A minibinder against a metallophosphoesterase family protein

The starting design was a 63-residue minibinder that lay against a metallophosphoesterase family protein through a strand, a helix and its N-terminal loop. Every structure and every effect on binding described here was computed, not measured.

Target sequence: MKLAIISDIHGNAVALENVLEDISSKGISDIVVLGDLIFRGPEPRKVLNLLRSTTALVLRGNTDEWITRGIKEEEVPASDFKIMNLERQWTKNQLTEEELIYLDSLPLECSLSLSAEISIHCFHGTPEDPFEVILPSDSVDVFRQRIMLKKQASVYAYAHTHHPLLRYIDGKCIINPGGVGYTFDGYTQSSYAIVEEYAGQLGVSIQRVNYDVERVADLYQQLSYPNAELMKKVVREGVHPYEINQKEEWLAHGS

Starting binder sequence: MSFEYNENRKLYRVLLRFGSRWIDAPRLDLRYYYEFIAKYQARADAGDERYRGIEIRVREIPR

Here is the predicted structure of the unmutated complex.
């Protein structure tokens, strides 16, 4: 049994095509998508069409929820609220009514068997909250309480941070596949995870896949994406937007 | 036709079973539930041995 776990596609259809091709080339046909399909990417509809043409089980991320219900002021830094609302509105305006209903219908979590004895529980942030951030640096107790407590499983797969992670706690495997659309670990290749079971043995791995980053950067500009300059830097550098803002502030002070 | 967010929509739990494998997908909206099932049924109908003998159980759940 082989399962691909992907997440945080963020409208990057160029990256998604290459990741899906890589998955297929490895003989993997079972896919779970942990959410955040389209927000902050240049090609939201193309991503939806690609995913819906597969047999992937698709979960709801926090930004999928933003597309359908809107962003609340307390959910983002005050200085980002206006521009992120413009980004959200730009994304929503690309979608049909049917596509909005599709996003609104996505489940928060799922569980799958890999074998009779090995199961995996999947969600975006925590099982109860796609907005909750669980960092690689958080304590073992945070993982126990926020990731592992709700349901017993052999493997727990979460997302949201765009940081690939593979660790064991209390004999359970915790996986974050990282981001397909962009990562925040400084490495610009897409990230996804493979989980496999053979004869009662569990195998887990993080995969990195090249894609045409410059094509994606060009698409942001060509499509007049409202925050194009920021997002071009995000995909080119593989870092969180706040790290880019700090770098620009540092350079502007002329050190 | 206008999209409106509805927190009161009916939700379903879908359990798929095939051989020794299962998928448990709680809290599905009606349209995703049909699309989800159709994808797995199409693989079984195409003769994919991994999904032979697929059984589908659907239960409405409280919100």
């Amino acid at each position: 049994m082989k399962l691909a776990i992907i997440s945080d596609i963020h409208g990057n259809a160029v990256a998604l095509e290459n990741v899906l091709e890589d998955i297929s080339s490895k003989g993997i046909s079972d896919i779970v998508v942990l959410g955040d399909l389209i927000f902050r990417g240049p090609e939201p509809r193309k991503v939806l069409n690609l995913l819906r043409s597969t047999t992937a089980l698709v979960l709801r991320g926090n930004t999928d929820e933003w597309i359908t219900r809107g962003i609340k002021e307390e959910e983002v830094p005050a200085s980002d609220f206006k521009i992120m609302n413009l980004e959200r509105q730009w994304t929503k305006n690309q979608l049909t009514e049917e596509e909005l209903i599709y996003l609104d219908s996505l489940p928060l979590e799922c569980s799958l068997s890999l074998s009779a004895e090995i199961s995996i529980h999947c969600f975006h942030g925590t099982p109860e909250d796609p907005f909750e951030v669980i960092l690689p640096s958080d304590s073992v107790d945070v993982f126990r309480q926020r990731i592992m407590l709700k349901k017993q499983a052999s493997v727990y797969a979460y997302a949201h941070t765009h940081h690939p992670l593979l660790r064991y706690i209390d004999g359970k495997c915790i996986i974050n596949p990282g981001g397909v659309g962009y990562t925040f670990d400084g490495y610009t290749q897409s990230s996804y995870a493979i989980v496999e079971e053979y004869a009662g043995q569990l195998g887990v791995s993080i995969q990195r896949v090249n894609y045409d980053v410059e094509r994606v950067a060009d698409l942001y500009q060509q499509l007049s994406y409202p925050n194009a300059e920021l997002m071009k830097k995000v995909v080119r550098e593989g870092v969180h937007p706040y790290e880019i803002n700090q770098k620009e502030e540092w350079l502007a002070h002329g050190s | 036709m206008s999209f409106e967010y509805n927190e009161n929509r009916k939700l379903y739990r879908v359990l798929l079973r095939f051989g020794s494998r299962w998928i448990d997908a709680p809290r599905l909206d009606l349209r995703y539930y049909y699309e989800f099932i159709a994808k797995y049924q199409a693989r079984a109908d195409a003769g994919d041995e991994r999904y032979r003998g697929i059984e589908i159980r659907v239960r409405e759940i409280p919100r």

The binder's second strand paired with a target strand, its Trp22 and Asp24 making backbone hydrogen bonds to the target's Ser113 and Ser111. Its first helix covered the surface around target Leu57, Tyr102 and Pro107, while its N-terminal loop reached the target helix bearing Leu100, Ile101 and Asp104. This design served as the current lead at the outset.

The first mutant had glutamate in place of Tyr32 and glutamine in place of Glu35, both on the binder's helix. The tyrosine had lain against target Tyr102, Ser105, Leu106 and Pro107 and hydrogen-bonded to the Val58 backbone, while the glutamate had formed a salt bridge with target Arg52. The mutant ranked far worse than the start. No reliable binding arrangement emerged, plausibly because a well-enclosed ring and a charge pair were lost together.

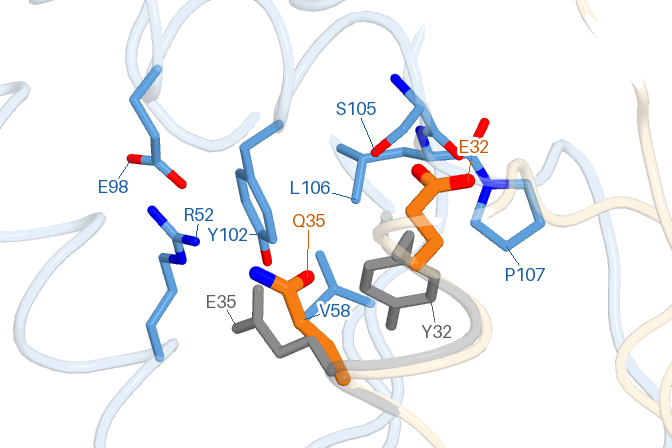
Glutamate in place of Tyr32 and glutamine in place of Glu35, overlaid on the earlier pose near target Arg52, Tyr102 and Pro107, with old side chains gray, new ones orange and target residues blue. In every panel, a dashed line is a polar contact in that particular model; some don't hold up in repeat predictions, and the text doesn't count them.

Lysine in place of Ser2 altered a binder loop residue that only grazed target Glu97. It scored far below the start. The binder could no longer be placed with confidence, a result that so slight a contact did not explain.

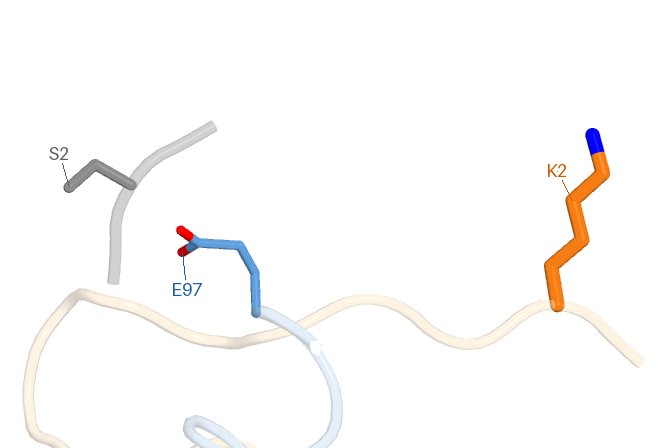
Lysine in place of Ser2, overlaid on the earlier pose beside target Glu97.

The next mutant combined glutamine in place of Met1, which had brushed target Glu97, with alanine in place of Lys39, a helix residue resting on target Thr55. It ranked far worse. Its position on the target was uncertain; alanine may have been too short to support the helix, but neither edit was tested alone.

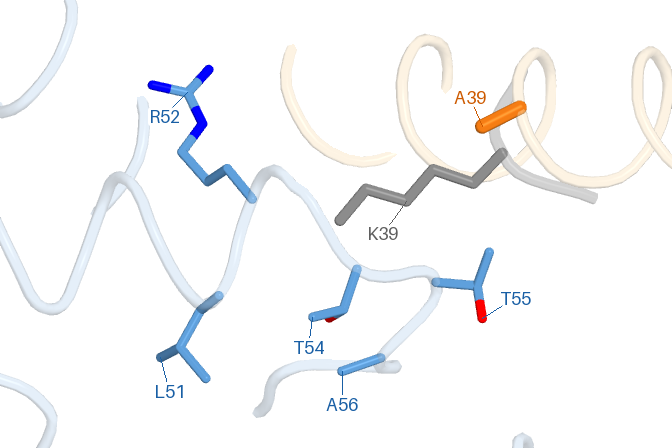
Alanine in place of Lys39, overlaid on the earlier pose near target Arg52, Thr54 and Thr55.

Glycine in place of Glu35 removed the binder side chain that paired with target Arg52 and leaned on Tyr102. This mutant scored below the start and had no dependable pose. Glycine offers no charge and tends to loosen helices, and either property could have mattered.

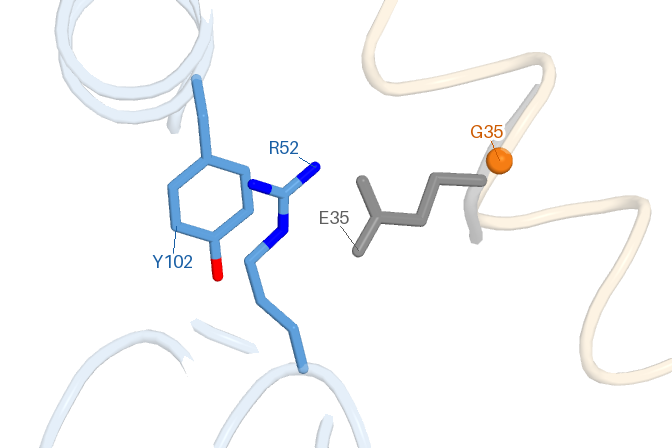
Glycine in place of Glu35, beside target Arg52 and Tyr102.

Isoleucine in place of Phe3 changed the binder loop residue nestled among target Thr68, Leu100, Ile101 and Asp104. The result ranked far worse, with no well-defined complex. Both side chains are hydrophobic, so the site probably favored the reach and flat face of a ring over a shorter, branched group.

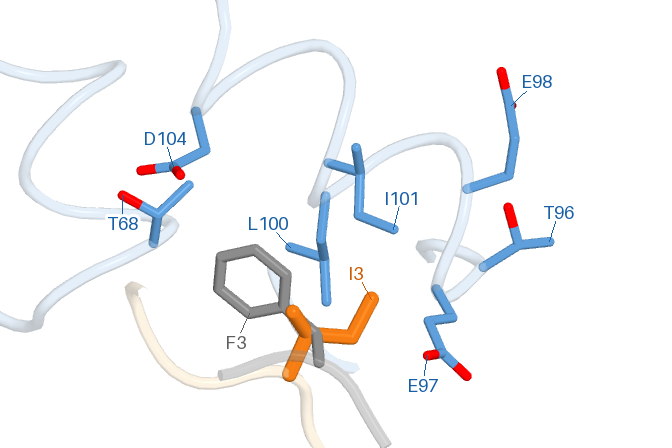
Isoleucine in place of Phe3, among target Thr68, Leu100, Ile101 and Asp104.

On the binder's helix, tyrosine was put in place of Arg31, which had rested against target Ile101. The mutant scored above the start and became the current lead. The tyrosine hydrogen-bonded to target Glu98 and spread across that residue, Ile101, Tyr102 and Ser105. A rigid ring with a polar tip seemed to cover this partly hydrophobic helix face more fully than the flexible arginine had.

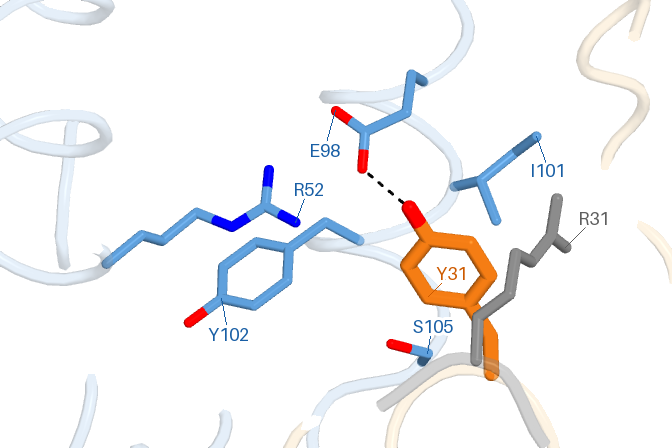
Tyrosine in place of Arg31, near target Glu98, Ile101, Tyr102 and Ser105.

Arginine in place of Tyr31 then reversed that edit, accompanied by leucine in place of Phe36, a helix residue lying on target Leu57. The pair ranked far worse than the current lead and gave no trustworthy pose. Since the start had docked with arginine at position 31, the smaller leucine probably added to the cost of losing the tyrosine, at least in this sequence.

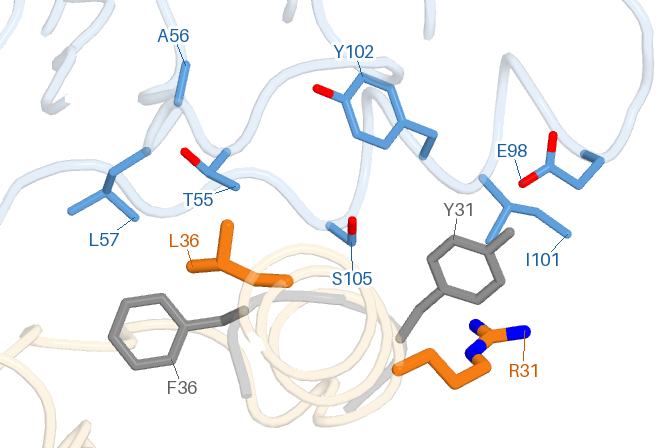
Arginine in place of Tyr31 and leucine in place of Phe36, near target Leu57, Glu98 and Ile101.

Another mutant joined leucine in place of Phe36 with arginine in place of Pro26, a binder strand residue that sat against target Glu109. It scored far above the current lead, and both edits were kept. The leucine still met target Leu57. Binder Arg26 made backbone hydrogen bonds with target Leu108 and Glu109, and further backbone bonds linked binder Arg27 and Asp29 to target Leu108 and Ser105, respectively. Proline lacks an amide hydrogen, so replacing it likely let the strand pairing extend, despite bringing a positive charge near target Lys151. The edit was not, however, tested alone.

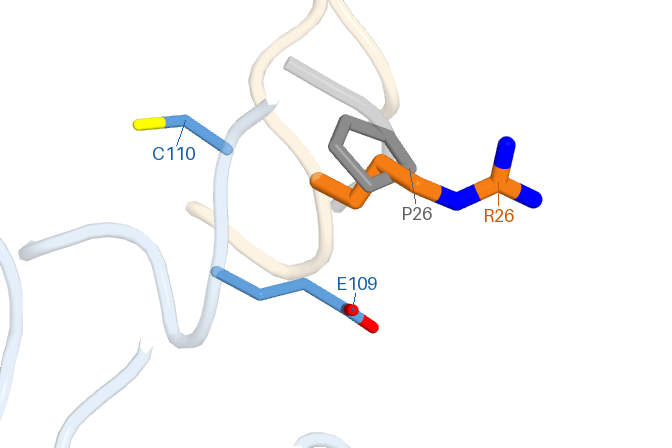
Arginine in place of Pro26, beside target Glu109 and Cys110.

Tyrosine in place of Lys39 came next. In the current lead, this binder lysine lay along target Arg52 and Thr55 and hydrogen-bonded to the backbone of Arg52 and Thr54. The mutant ranked far worse and could not be positioned reliably. A slender chain ending in an ammonium group suits the exposed carbonyls at the end of a helix, and a bulky ring probably could not serve in the same way.

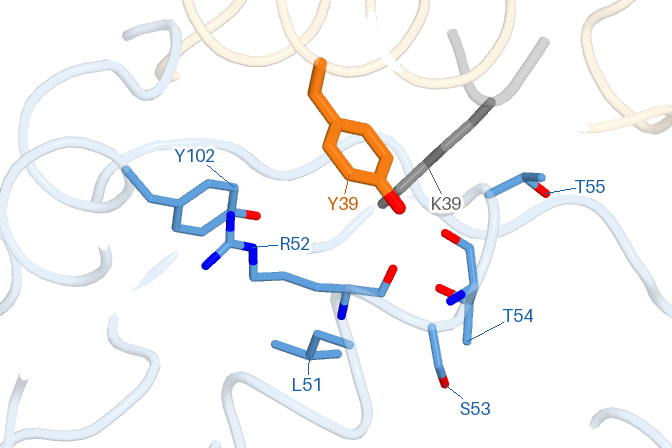
Tyrosine in place of Lys39, overlaid on the earlier pose near target Arg52, Thr54 and Thr55.

Tyrosine in place of Phe3 was paired with glutamate in place of Tyr31. The first binder ring had sat by target Thr68 and Leu100, the second over Glu98, Ile101 and Tyr102. Together the edits scored below the current lead. The new tyrosine kept the phenylalanine's contacts and added a hydrogen bond to target Asp104, whereas the glutamate touched only target Ile101. Lost coverage and a negative charge near target Glu98 made position 31 the likelier cause, though the effects were not separated.

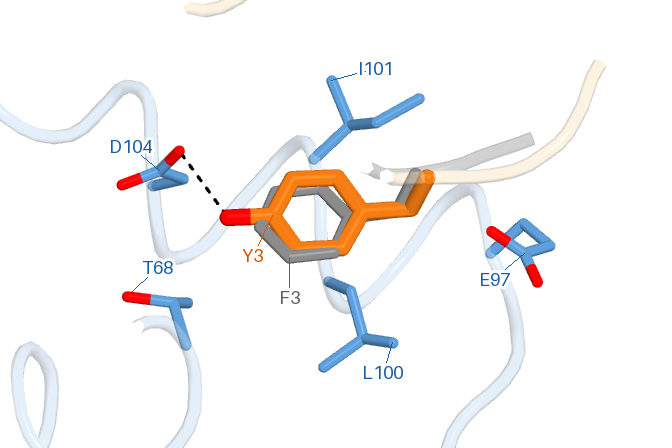
Tyrosine in place of Phe3, among target Thr68, Glu97, Leu100, Ile101 and Asp104.

Phenylalanine in place of Tyr31 and glutamate in place of Tyr32 changed neighboring binder residues, one hydrogen-bonded to target Glu98, the other set among target Leu57, Tyr102, Leu106 and Pro107. This mutant ranked far worse, and its placement was unresolved. Both mutants with glutamate at position 32 had now behaved alike, suggesting that this largely nonpolar patch resisted a charge, although each carried a second edit.

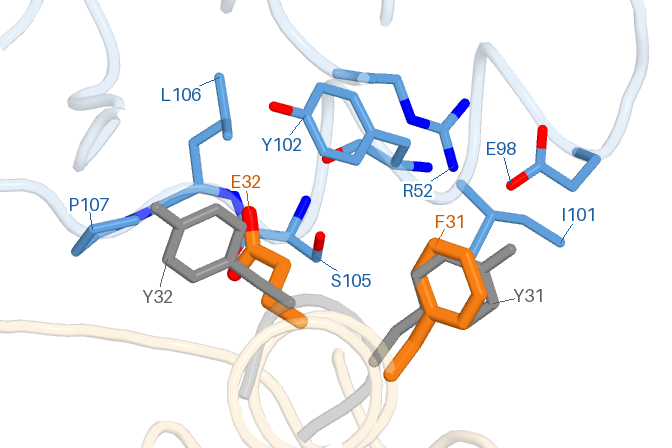
Phenylalanine in place of Tyr31 and glutamate in place of Tyr32, overlaid on the earlier pose near target Glu98, Tyr102 and Pro107.

In the loop between the binder's strand and helix, phenylalanine went in place of Leu28, which had touched target Pro107. The mutant scored far below the current lead. The ring lay against target Arg60 and Leu108 instead, binder Arg27 lost its backbone bond to target Leu108, and binder Leu36 left target Leu57. The larger side chain may have shifted the surrounding fit, but these contacts did not clearly account for so large a drop.

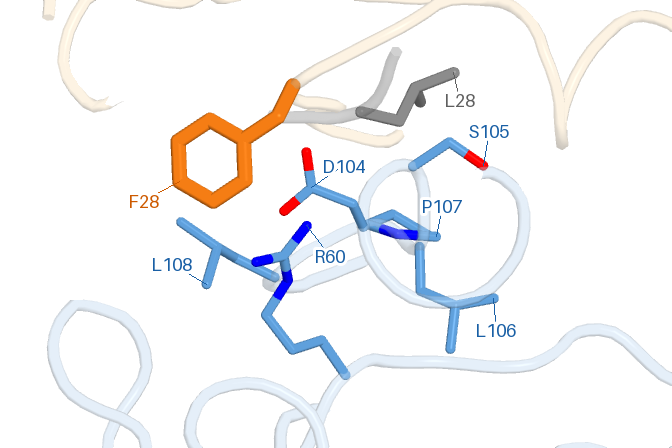
Phenylalanine in place of Leu28, near target Arg60, Pro107 and Leu108.

Valine in place of Arg27 was tried with isoleucine in place of Tyr33. The arginine, on the binder's strand, had leaned on target Leu108 and bonded through its backbone to that residue and Arg60; the tyrosine, on the helix, had no lasting target contact. The mutant ranked better and became the current lead. The valine gave up those bonds and settled on target Pro107, which the isoleucine just brushed. Binder Arg26 gained a salt bridge to target Glu109, while binder Ile23 and Leu28 met target Leu57 and Leu108, respectively. Valine's preference for strands may have helped reseat this segment, but either edit could have contributed.

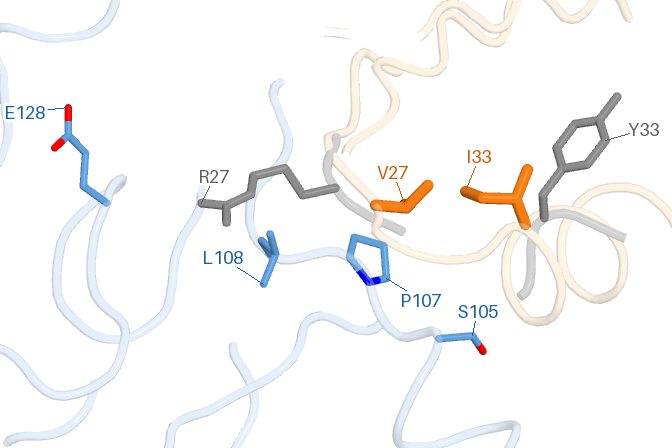
Valine in place of Arg27 and isoleucine in place of Tyr33, near target Pro107 and Leu108.

Two binder loop edits followed: threonine in place of Ser20, which scarcely reached target Ser113, and asparagine in place of Asp29, which rested on target Ser105. The mutant scored about level with the current lead and was not carried forward. Both contacts persisted, suggesting that neither depended on the exact side chain.

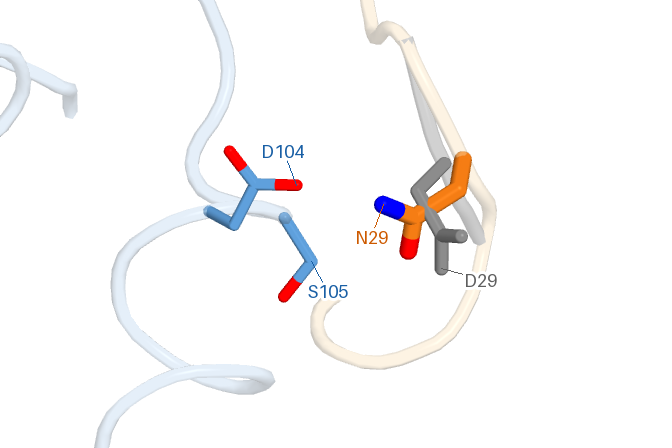
Asparagine in place of Asp29, beside target Asp104 and Ser105.

Along the binder's strand, alanine went in place of Ile23, which had lain on target Leu57, and phenylalanine in place of Ala25, which had skimmed target Pro107, Glu109 and Cys110. The ranking hardly moved, and the current lead was retained. The new alanine made only glancing contacts, while the ring covered target Leu57, Pro107 and Cys110. Hydrophobic bulk gained at one position may have offset that lost at the other.

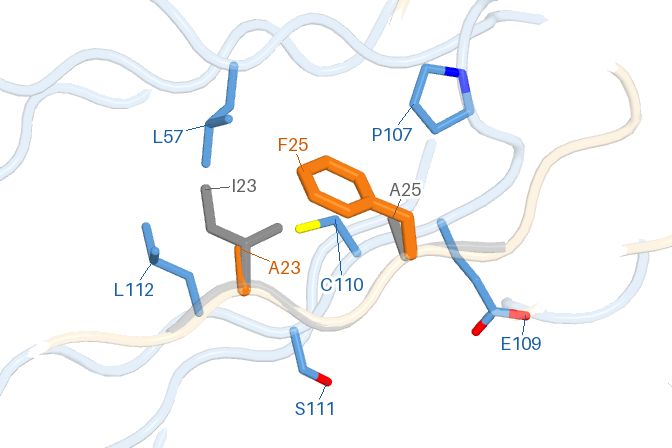
Alanine in place of Ile23 and phenylalanine in place of Ala25, near target Leu57, Pro107 and Cys110.

Lysine in place of Arg26 exchanged the binder residue that paired with the backbone of target Leu108 and Glu109 and formed a salt bridge to the latter. It ranked about the same and was not adopted. Lysine preserved all of these interactions, so either long, positive side chain appeared to serve.

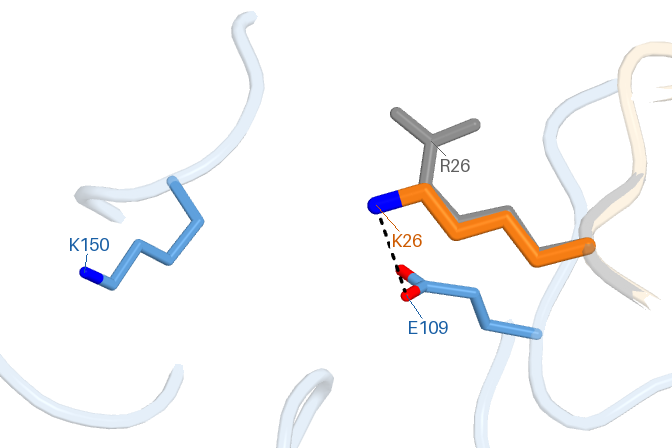
Lysine in place of Arg26, beside target Glu109 and Lys150.

The best design overall carried arginine in place of Pro26, valine in place of Arg27, tyrosine in place of Arg31, isoleucine in place of Tyr33 and leucine in place of Phe36. It ranked far better than the start, and its interface was predicted with confidence.

Final binder sequence: MSFEYNENRKLYRVLLRFGSRWIDARVLDLYYIYELIAKYQARADAGDERYRGIEIRVREIPR

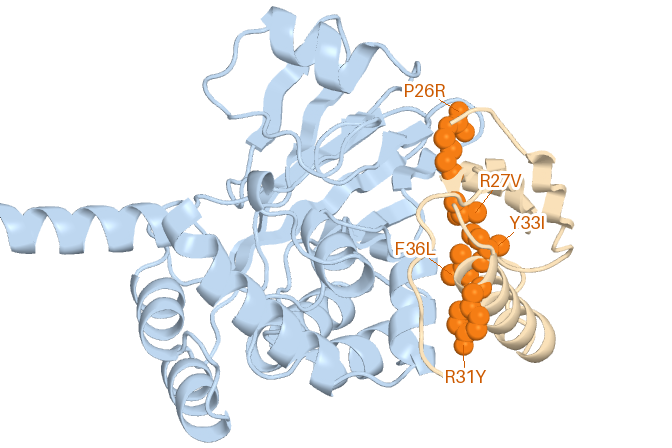
The whole final complex, with the target pale blue, the binder pale orange and side chains that differ from the start shown as orange spheres.

Against this target, the predictions favored a binder strand paired along target residues Leu108 to Ser113, through binder Trp22, Asp24 and an arginine or lysine at position 26 that could also reach target Glu109. They favored hydrophobic side chains nearby, with binder Val27 on target Pro107 and a bulky group at binder position 23 or 25 over target Leu57. On the binder's helix, the preferred residues were Tyr31 across target Glu98 and Ile101, Tyr32 among target Tyr102, Leu106 and Pro107, Glu35 opposite target Arg52, and Lys39 at the backbone of target Arg52 and Thr54. In the N-terminal loop, they favored an aromatic ring at binder position 3, against target Leu100 and Ile101.

The binder residues that the predictions argued against were lysine at position 2, isoleucine at 3, phenylalanine at 28, glycine at 35 and tyrosine at 39. On the less direct evidence of paired edits, they also disfavored proline at 26, alanine at 39 and an acidic side chain at 31 or 32.